Fitting a helical minibinder to ribosomal protein uL5

A binder for this site has to cover greasy side chains that lie among charged ones. The target, large ribosomal subunit protein uL5 from Helicobacter pylori, presents leucine, isoleucine, valine, phenylalanine and proline across helices and loops, with glutamate, lysine and arginine close by. Burying nonpolar surface generally helps proteins associate, while taking water away from a charge is costly unless a partner makes up for it.

The target sequence: MFGLKQFYQNEVRAKLAQELDIKNPMLLPKLEKIVISVGAGAHAKDMKIMQNIAQTISLVAGQKAVITKAKKSVAGFKIREGMAVGAKVTLRNKRMYNFLEKLIVISLPRVKDFRGISRNGFDGRGNYTFGINEQLIFPEVVYDDIMVSHGMNITMVTSTDNDKEAFKLLELLGLPFAKVR

The starting design, a minibinder of 69 residues: MKWEEMKEKLEKIYKSSPPPEVMKIYFEMLLKKMKKVYEKLKDVMTEEELENFQEGQIEFVRIIFKDNN

Co-folded model of the target and the binder:
Amino acid sequence: MFGLKQFYQNEVRAKLAQELDIKNPMLLPKLEKIVISVGAGAHAKDMKIMQNIAQTISLVAGQKAVITKAKKSVAGFKIREGMAVGAKVTLRNKRMYNFLEKLIVISLPRVKDFRGISRNGFDGRGNYTFGINEQLIFPEVVYDDIMVSHGMNITMVTSTDNDKEAFKLLELLGLPFAKVR
Amino acid sequence: MKWEEMKEKLEKIYKSSPPPEVMKIYFEMLLKKMKKVYEKLKDVMTEEELENFQEGQIEFVRIIFKDNN
Repeated sequence: MFGLKQFYQNEVRAKLAQELDIKNPMLLPKLEKIVISVGAGAHAKDMKIMQNIAQTISLVAGQKAVITKAKKSVAGFKIREGMAVGAKVTLRNKRMYNFLEKLIVISLPRVKDFRGISRNGFDGRGNYTFGINEQLIFPEVVYDDIMVSHGMNITMVTSTDNDKEAFKLLELLGLPFAKVR
Repeated sequence: MKWEEMKEKLEKIYKSSPPPEVMKIYFEMLLKKMKKVYEKLKDVMTEEELENFQEGQIEFVRIIFKDNN
């Protein structure tokens, strides 16, 4: 089966070795995991909404999401330690690549006025995060089942701590970074 | 639009920039994946919904393969 994982293994690794001047193949950057997360603190008191968000993330990811809980009280927001404030799921291996393919082929093309993802989403440690404004861009999401419109953060965790190496990896995997003018 | 028309538009965008070998392989993978999505969606979307979705895919390919104005 032709897919993005095979593309990485058969083509991207060699290109990375050449472009980054990495002679040891064990040091080649790779994608370790994708974390999909939703912050929903505004709905912390409504477990129905929180469960709906978690169910949506689970459908999008193809893996059961977990509800995240506040670690500390937040003054002025009426959130106490232990309250449900969001949902997340961590994807690895086959499920990770399947999600990335869906993102590229189906979901990002659905973003209205899409001009590419920002080059500024790197954290200085080789990880990249960008945001989606609404869950409807995913094919698994049915409009009639939505309780609230919400976005999500998609974090790509790589094996390198060098942002330049991480950028080249993600670029070769087909992520549509906005052009520098 | 029918798949052959869609494929022709995507190939025009791809050929308008010099392709490194790795990008040719990626483009061919992308076309196969997009064709599979087309086959699933043509039977469940209206013609207008499908065309709007396909225009999004065309614009995505322009971002990847072409430094356009």

Every structure and every effect on binding described here was computed, not measured in an experiment.

The starting binder met the target with its second and third helices. On helix 2, V22, I25, Y26 and M29 covered the target's N-terminal region, while K33 and V37 reached the target helix carrying E101, V105 and I106. On helix 3, F53, Q57 and F60 lay around target P109, with Q57 hydrogen bonded to the backbone of target V105. Further along, binder I63 and I64 met the target loops around P176. Each trial made one mutation in the best design so far.

1. When it came to I25F, predicted binding got far worse. In helix 2, the binder's isoleucine had rested against target F2, F7 and E11. With phenylalanine there, the binder could no longer be placed reliably on the target. An aromatic ring might seem a natural partner for the target's phenylalanines, but it is larger and flatter than isoleucine and may not have fitted between them.

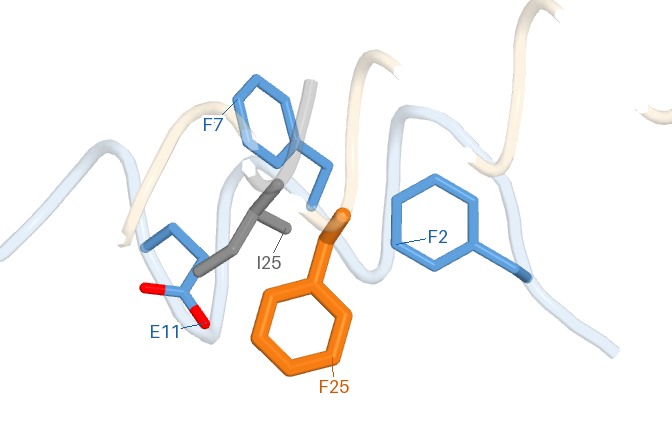
I25F, with the old side chain in gray, the new one in orange, and target F2, F7 and E11 in blue. Each close-up shows one of several predicted models, with close polar atoms joined by dashes; the description keeps to bonds found in a majority of the models.

2. It seemed that M34I, placed in the starting design, was highly unfavorable to predicted binding. This helix 2 methionine had only grazed target V105, yet the variant had no dependable binding position. So slight a contact does not explain the loss. One possibility is that isoleucine, which branches next to the backbone, disturbed the binder's own packing.

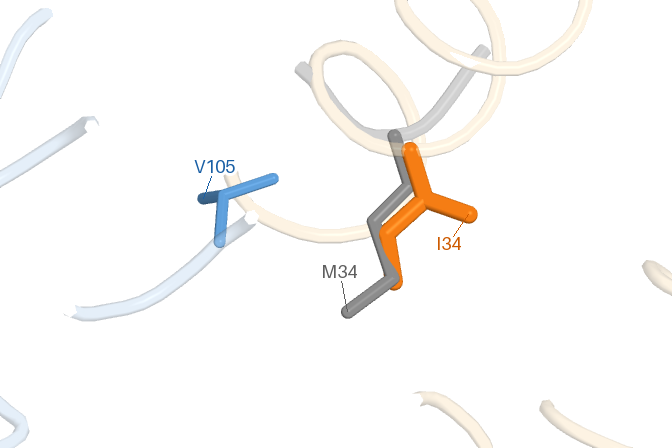
The binder's M34I mutation beside target V105.

3. On the matter of L30F, modelled binding suffered badly. The leucine, also in helix 2, had made only glancing contact with target I104 and V105, and the variant's placement was uncertain. A light contact need not mean there is room to fill, and the ring may have crowded either the target or the neighboring binder helix.

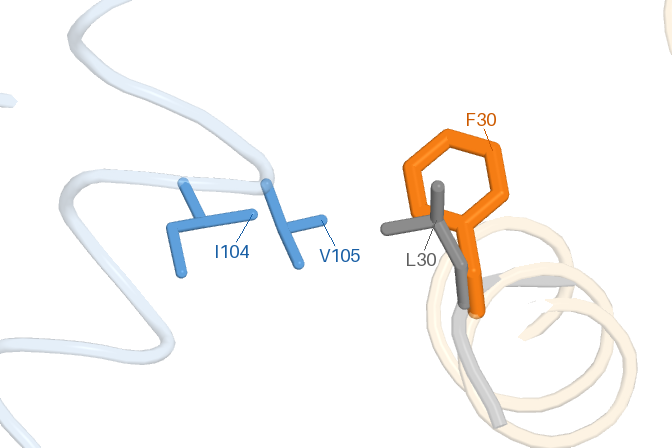
L30F near target I104 and V105, with the variant laid onto the earlier design's pose.

4. The predicted affinity of the I64Y variant, set against the starting design, came out far behind. From helix 3, the isoleucine had covered target loop residues G174 and P176. No trustworthy arrangement emerged for the tyrosine variant. Glycine and proline let a partner approach the backbone closely, so a long ring with a hydroxyl to satisfy was perhaps too much to accommodate.

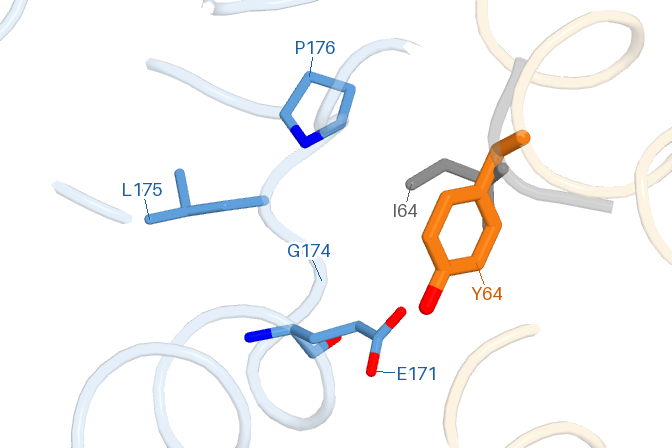
I64Y laid onto the earlier design's pose, with target E171, G174, L175 and P176.

5. When it came to I63L, computed binding got worse. Binder I63 had nestled among target F114, R115, G116 and P176, bridging separate loops, and the leucine variant could not be positioned with confidence. The two side chains match in size and are similarly greasy, which suggests that the location of the branch mattered here.

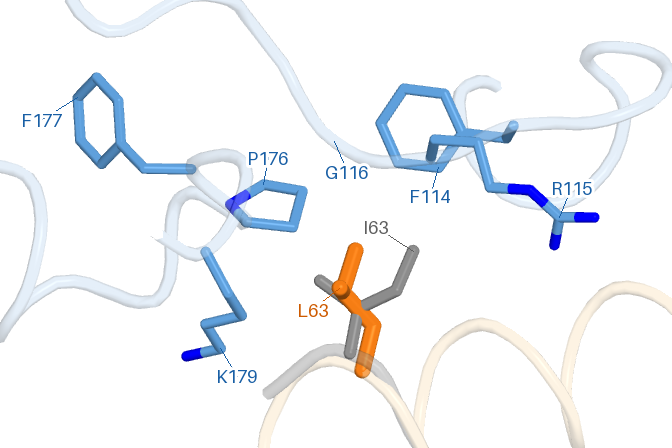
I63L among target F114, R115, G116, P176, F177 and K179.

6. Y26R, placed in the starting design, appeared strongly unfavorable to predicted binding. The helix 2 tyrosine had lain against target L4, F7 and G174, whereas arginine left the binding geometry unresolved. A likely reason is that it brought a positive charge into a largely nonpolar patch.

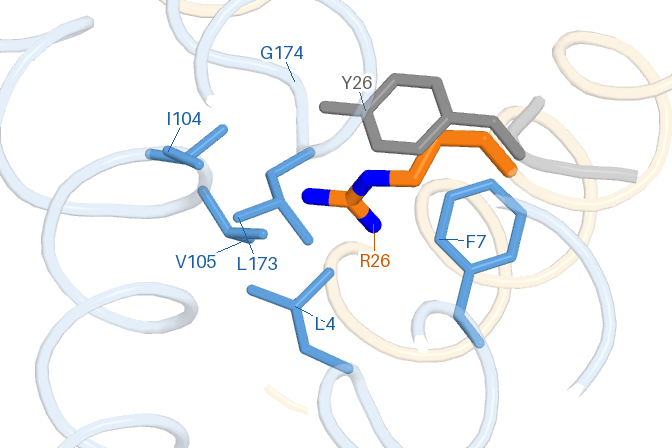
Y26R with target L4, F7, I104, V105, L173 and G174.

7. With V37M, modelled binding suffered severely. The valine in helix 2 had touched target I106, and the methionine variant gave no convincing complex. A short, rigid side chain may have suited this close contact better than a long, flexible one. The starting design remained the best so far.

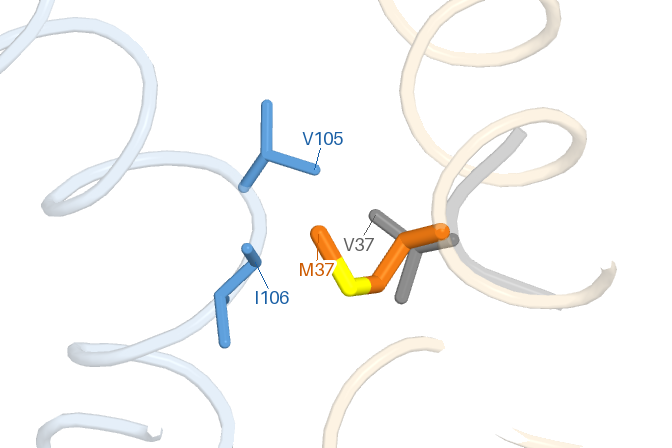
V37M beside target V105 and I106.

8. The predicted affinity of the K33L variant came out ahead of the starting design. The lysine had formed a salt bridge with target E101 and leaned on V105. Leucine gave up the salt bridge but stayed against both residues and also reached target F2 and L4. The binder shifted: its Y26 gained a hydrogen bond to the backbone of target G174, its K32 met target F2, and its M34 settled against target V105. Meanwhile binder V22 and Y26 lost target F7, and binder I25 lost target E11. Exposed salt bridges often contribute little, so burying more nonpolar surface plausibly outweighed the lost charge pair. K33L was carried forward.

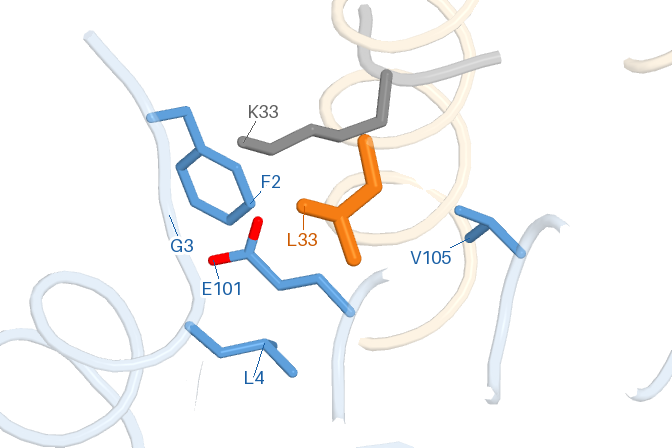
K33L with target F2, G3, L4, E101 and V105.

9. When it came to F60V, predicted binding got far better than with K33L alone. In helix 3, valine touched the same target residues as phenylalanine had: L108, P109, F114 and P176. The differences lay elsewhere, as the binder shifted again. Its V22 picked up target F7 and E11, and its I25 regained E11. It lost the hydrogen bond from Y26 to target G174, along with the contacts of K32 with target F2 and L33 with target L4. The smaller side chain may have let both helices seat more comfortably while still covering the same patch. The best design so far now carried K33L+F60V.

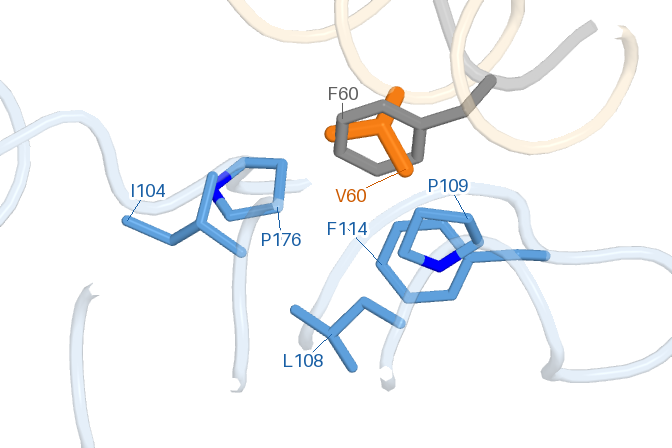
F60V with target I104, L108, P109, F114 and P176.

10. It seemed that D67G, placed in the best design so far, was inconsequential for predicted binding. The aspartate near the end of helix 3 had rested against target K179, while glycine made no lasting contact. Despite the opposite charges, that peripheral pairing apparently added little. D67 stayed.

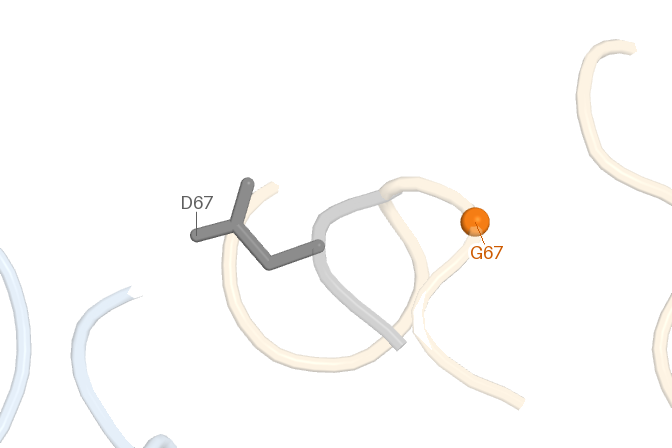
D67G, with the old binder laid onto the new pose and no target residue close enough to draw.

11. On the matter of M45E, computed binding suffered heavily. This methionine sat in a binder loop with no persistent target contact, yet the glutamate variant could not be placed with any certainty. The interface contacts offer no explanation. The methionine may have helped hold the binder's helices together, a job that a charged side chain would do poorly.

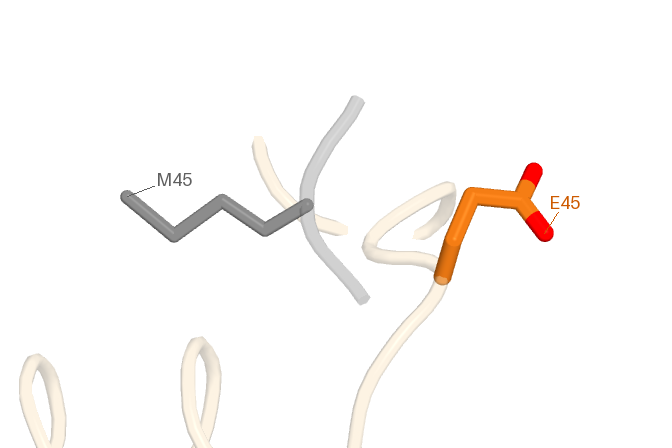
M45E laid onto the earlier design's pose, with no target residue near enough to show.

12. The predicted affinity of the Y26L variant, set against the best design so far, came out about even. Leucine kept the tyrosine's contacts with target F7 and G174 but lost L4. Taken with the arginine result on the starting design, this suggests that the position needed nonpolar bulk more than a ring or hydroxyl. Y26 was retained.

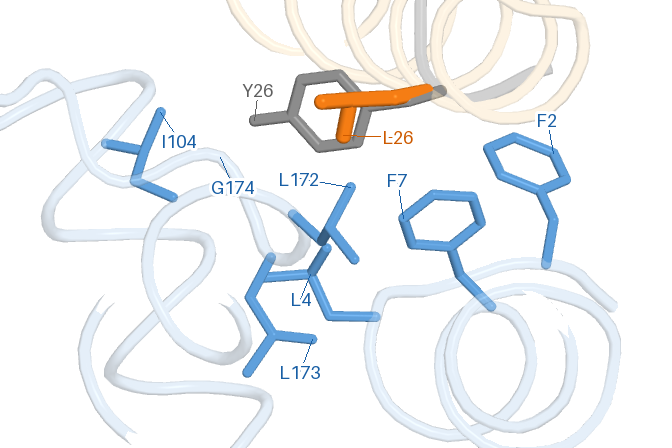
Y26L with target F2, L4, F7, I104, L172, L173 and G174.

13. When it came to L33I, modelled binding stayed about where it was. By this stage binder L33 touched only target V105. Isoleucine kept that contact and added target M1 and F2, while binder Y26 reached target L173 and binder L30 reached target F2. The extra contacts brought no clear advantage, so either aliphatic side chain seemed adequate. L33 stayed.

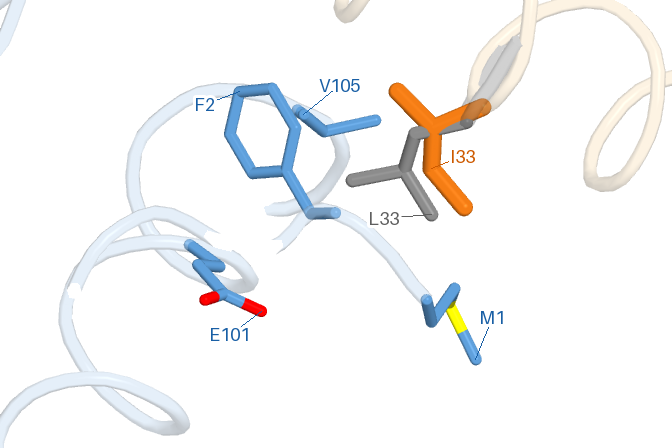
L33I with target M1, F2, E101 and V105.

14. F53V appeared unfavorable to predicted binding. The helix 3 phenylalanine had spanned target I106, P109 and R110, but valine reached only R110. Binder V60 also lost target L108, and binder I63 lost target G116. New contacts from binder K32 to target F2 and from binder V37 to target V105 evidently did not compensate. The same substitution had helped at position 60, but here the ring's reach was probably needed.

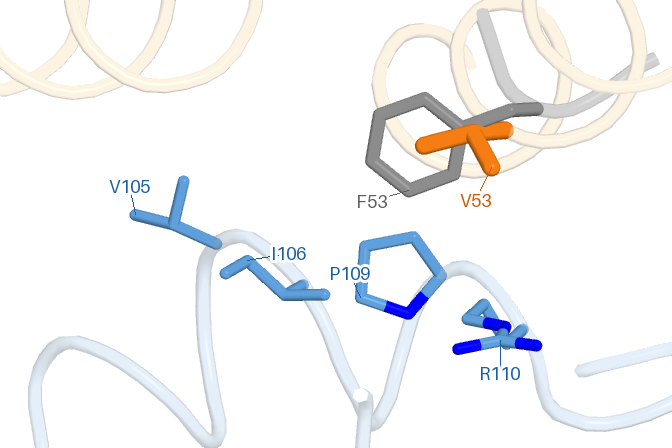
F53V with target V105, I106, P109 and R110.

15. With G56M, computed binding suffered. The glycine in helix 3 had only brushed target P109. Methionine made fuller contact with it, and binder K66 gained a salt bridge with target E171, but binder V60 came away from target L108. The added bulk may have propped the helix off a surface that glycine let it approach.

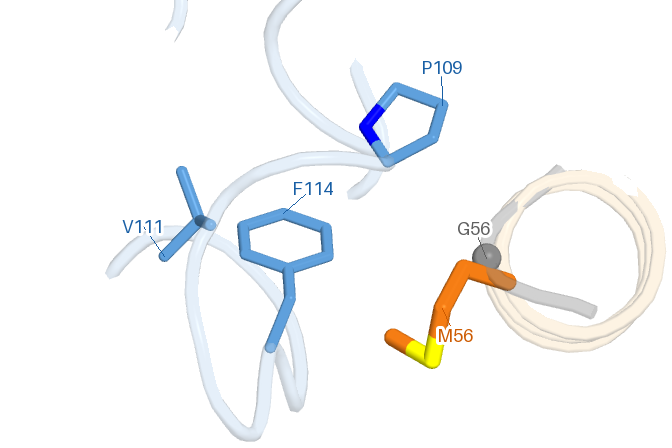
G56M with target P109, V111 and F114.

16. The predicted affinity of the D67E variant came out roughly level with the best design so far. Where aspartate had leaned on target K179, glutamate formed a backbone hydrogen bond with that residue. As with glycine, changing this contact made little difference, suggesting a tolerant edge of the interface. The mutation was not kept.

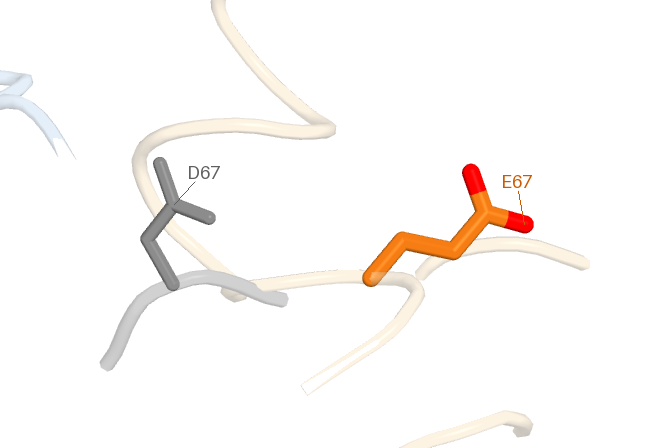
D67E, with the old binder laid onto the new pose and no target residue within drawing distance.

The best design overall was K33L+F60V, which had far better predicted binding than the start and a confidently modelled interface.

Its sequence: MKWEEMKEKLEKIYKSSPPPEVMKIYFEMLLKLMKKVYEKLKDVMTEEELENFQEGQIEVVRIIFKDNN

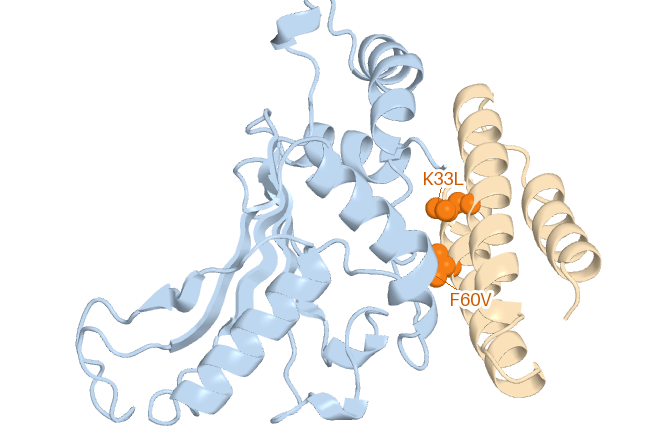
The whole final complex, with the target in pale blue, the binder in pale orange and the K33L+F60V side chains as orange spheres.

For this target, the predictions favored a mostly nonpolar face with closely fitted side chains. On binder helix 2, V22, I25, Y26 and M29 covered the target's N-terminal region, while L33 and V37 met target V105 and I106. Binder position 25 favored isoleucine over phenylalanine, and 37 favored valine over methionine. Position 26 accepted tyrosine or leucine, and 33 did well with leucine or isoleucine, even without the original salt bridge.

On binder helix 3, the predictions favored a large ring at 53, glycine at 56, a small valine at 60, and isoleucines at 63 and 64, together covering the region around target P109, F114 and P176. Binder Q57 kept its hydrogen bond to the backbone of target V105, though its contribution was never tested, and position 67 was forgiving.

The binder changes to avoid, by these predictions, were extra bulk at 25, 30, 37, 56 or 64, a small side chain at 53, arginine at 26, and even the modest switch to leucine at 63. The binder's M34 and M45 were also best kept over the replacements tried, although they made little or no contact with the target.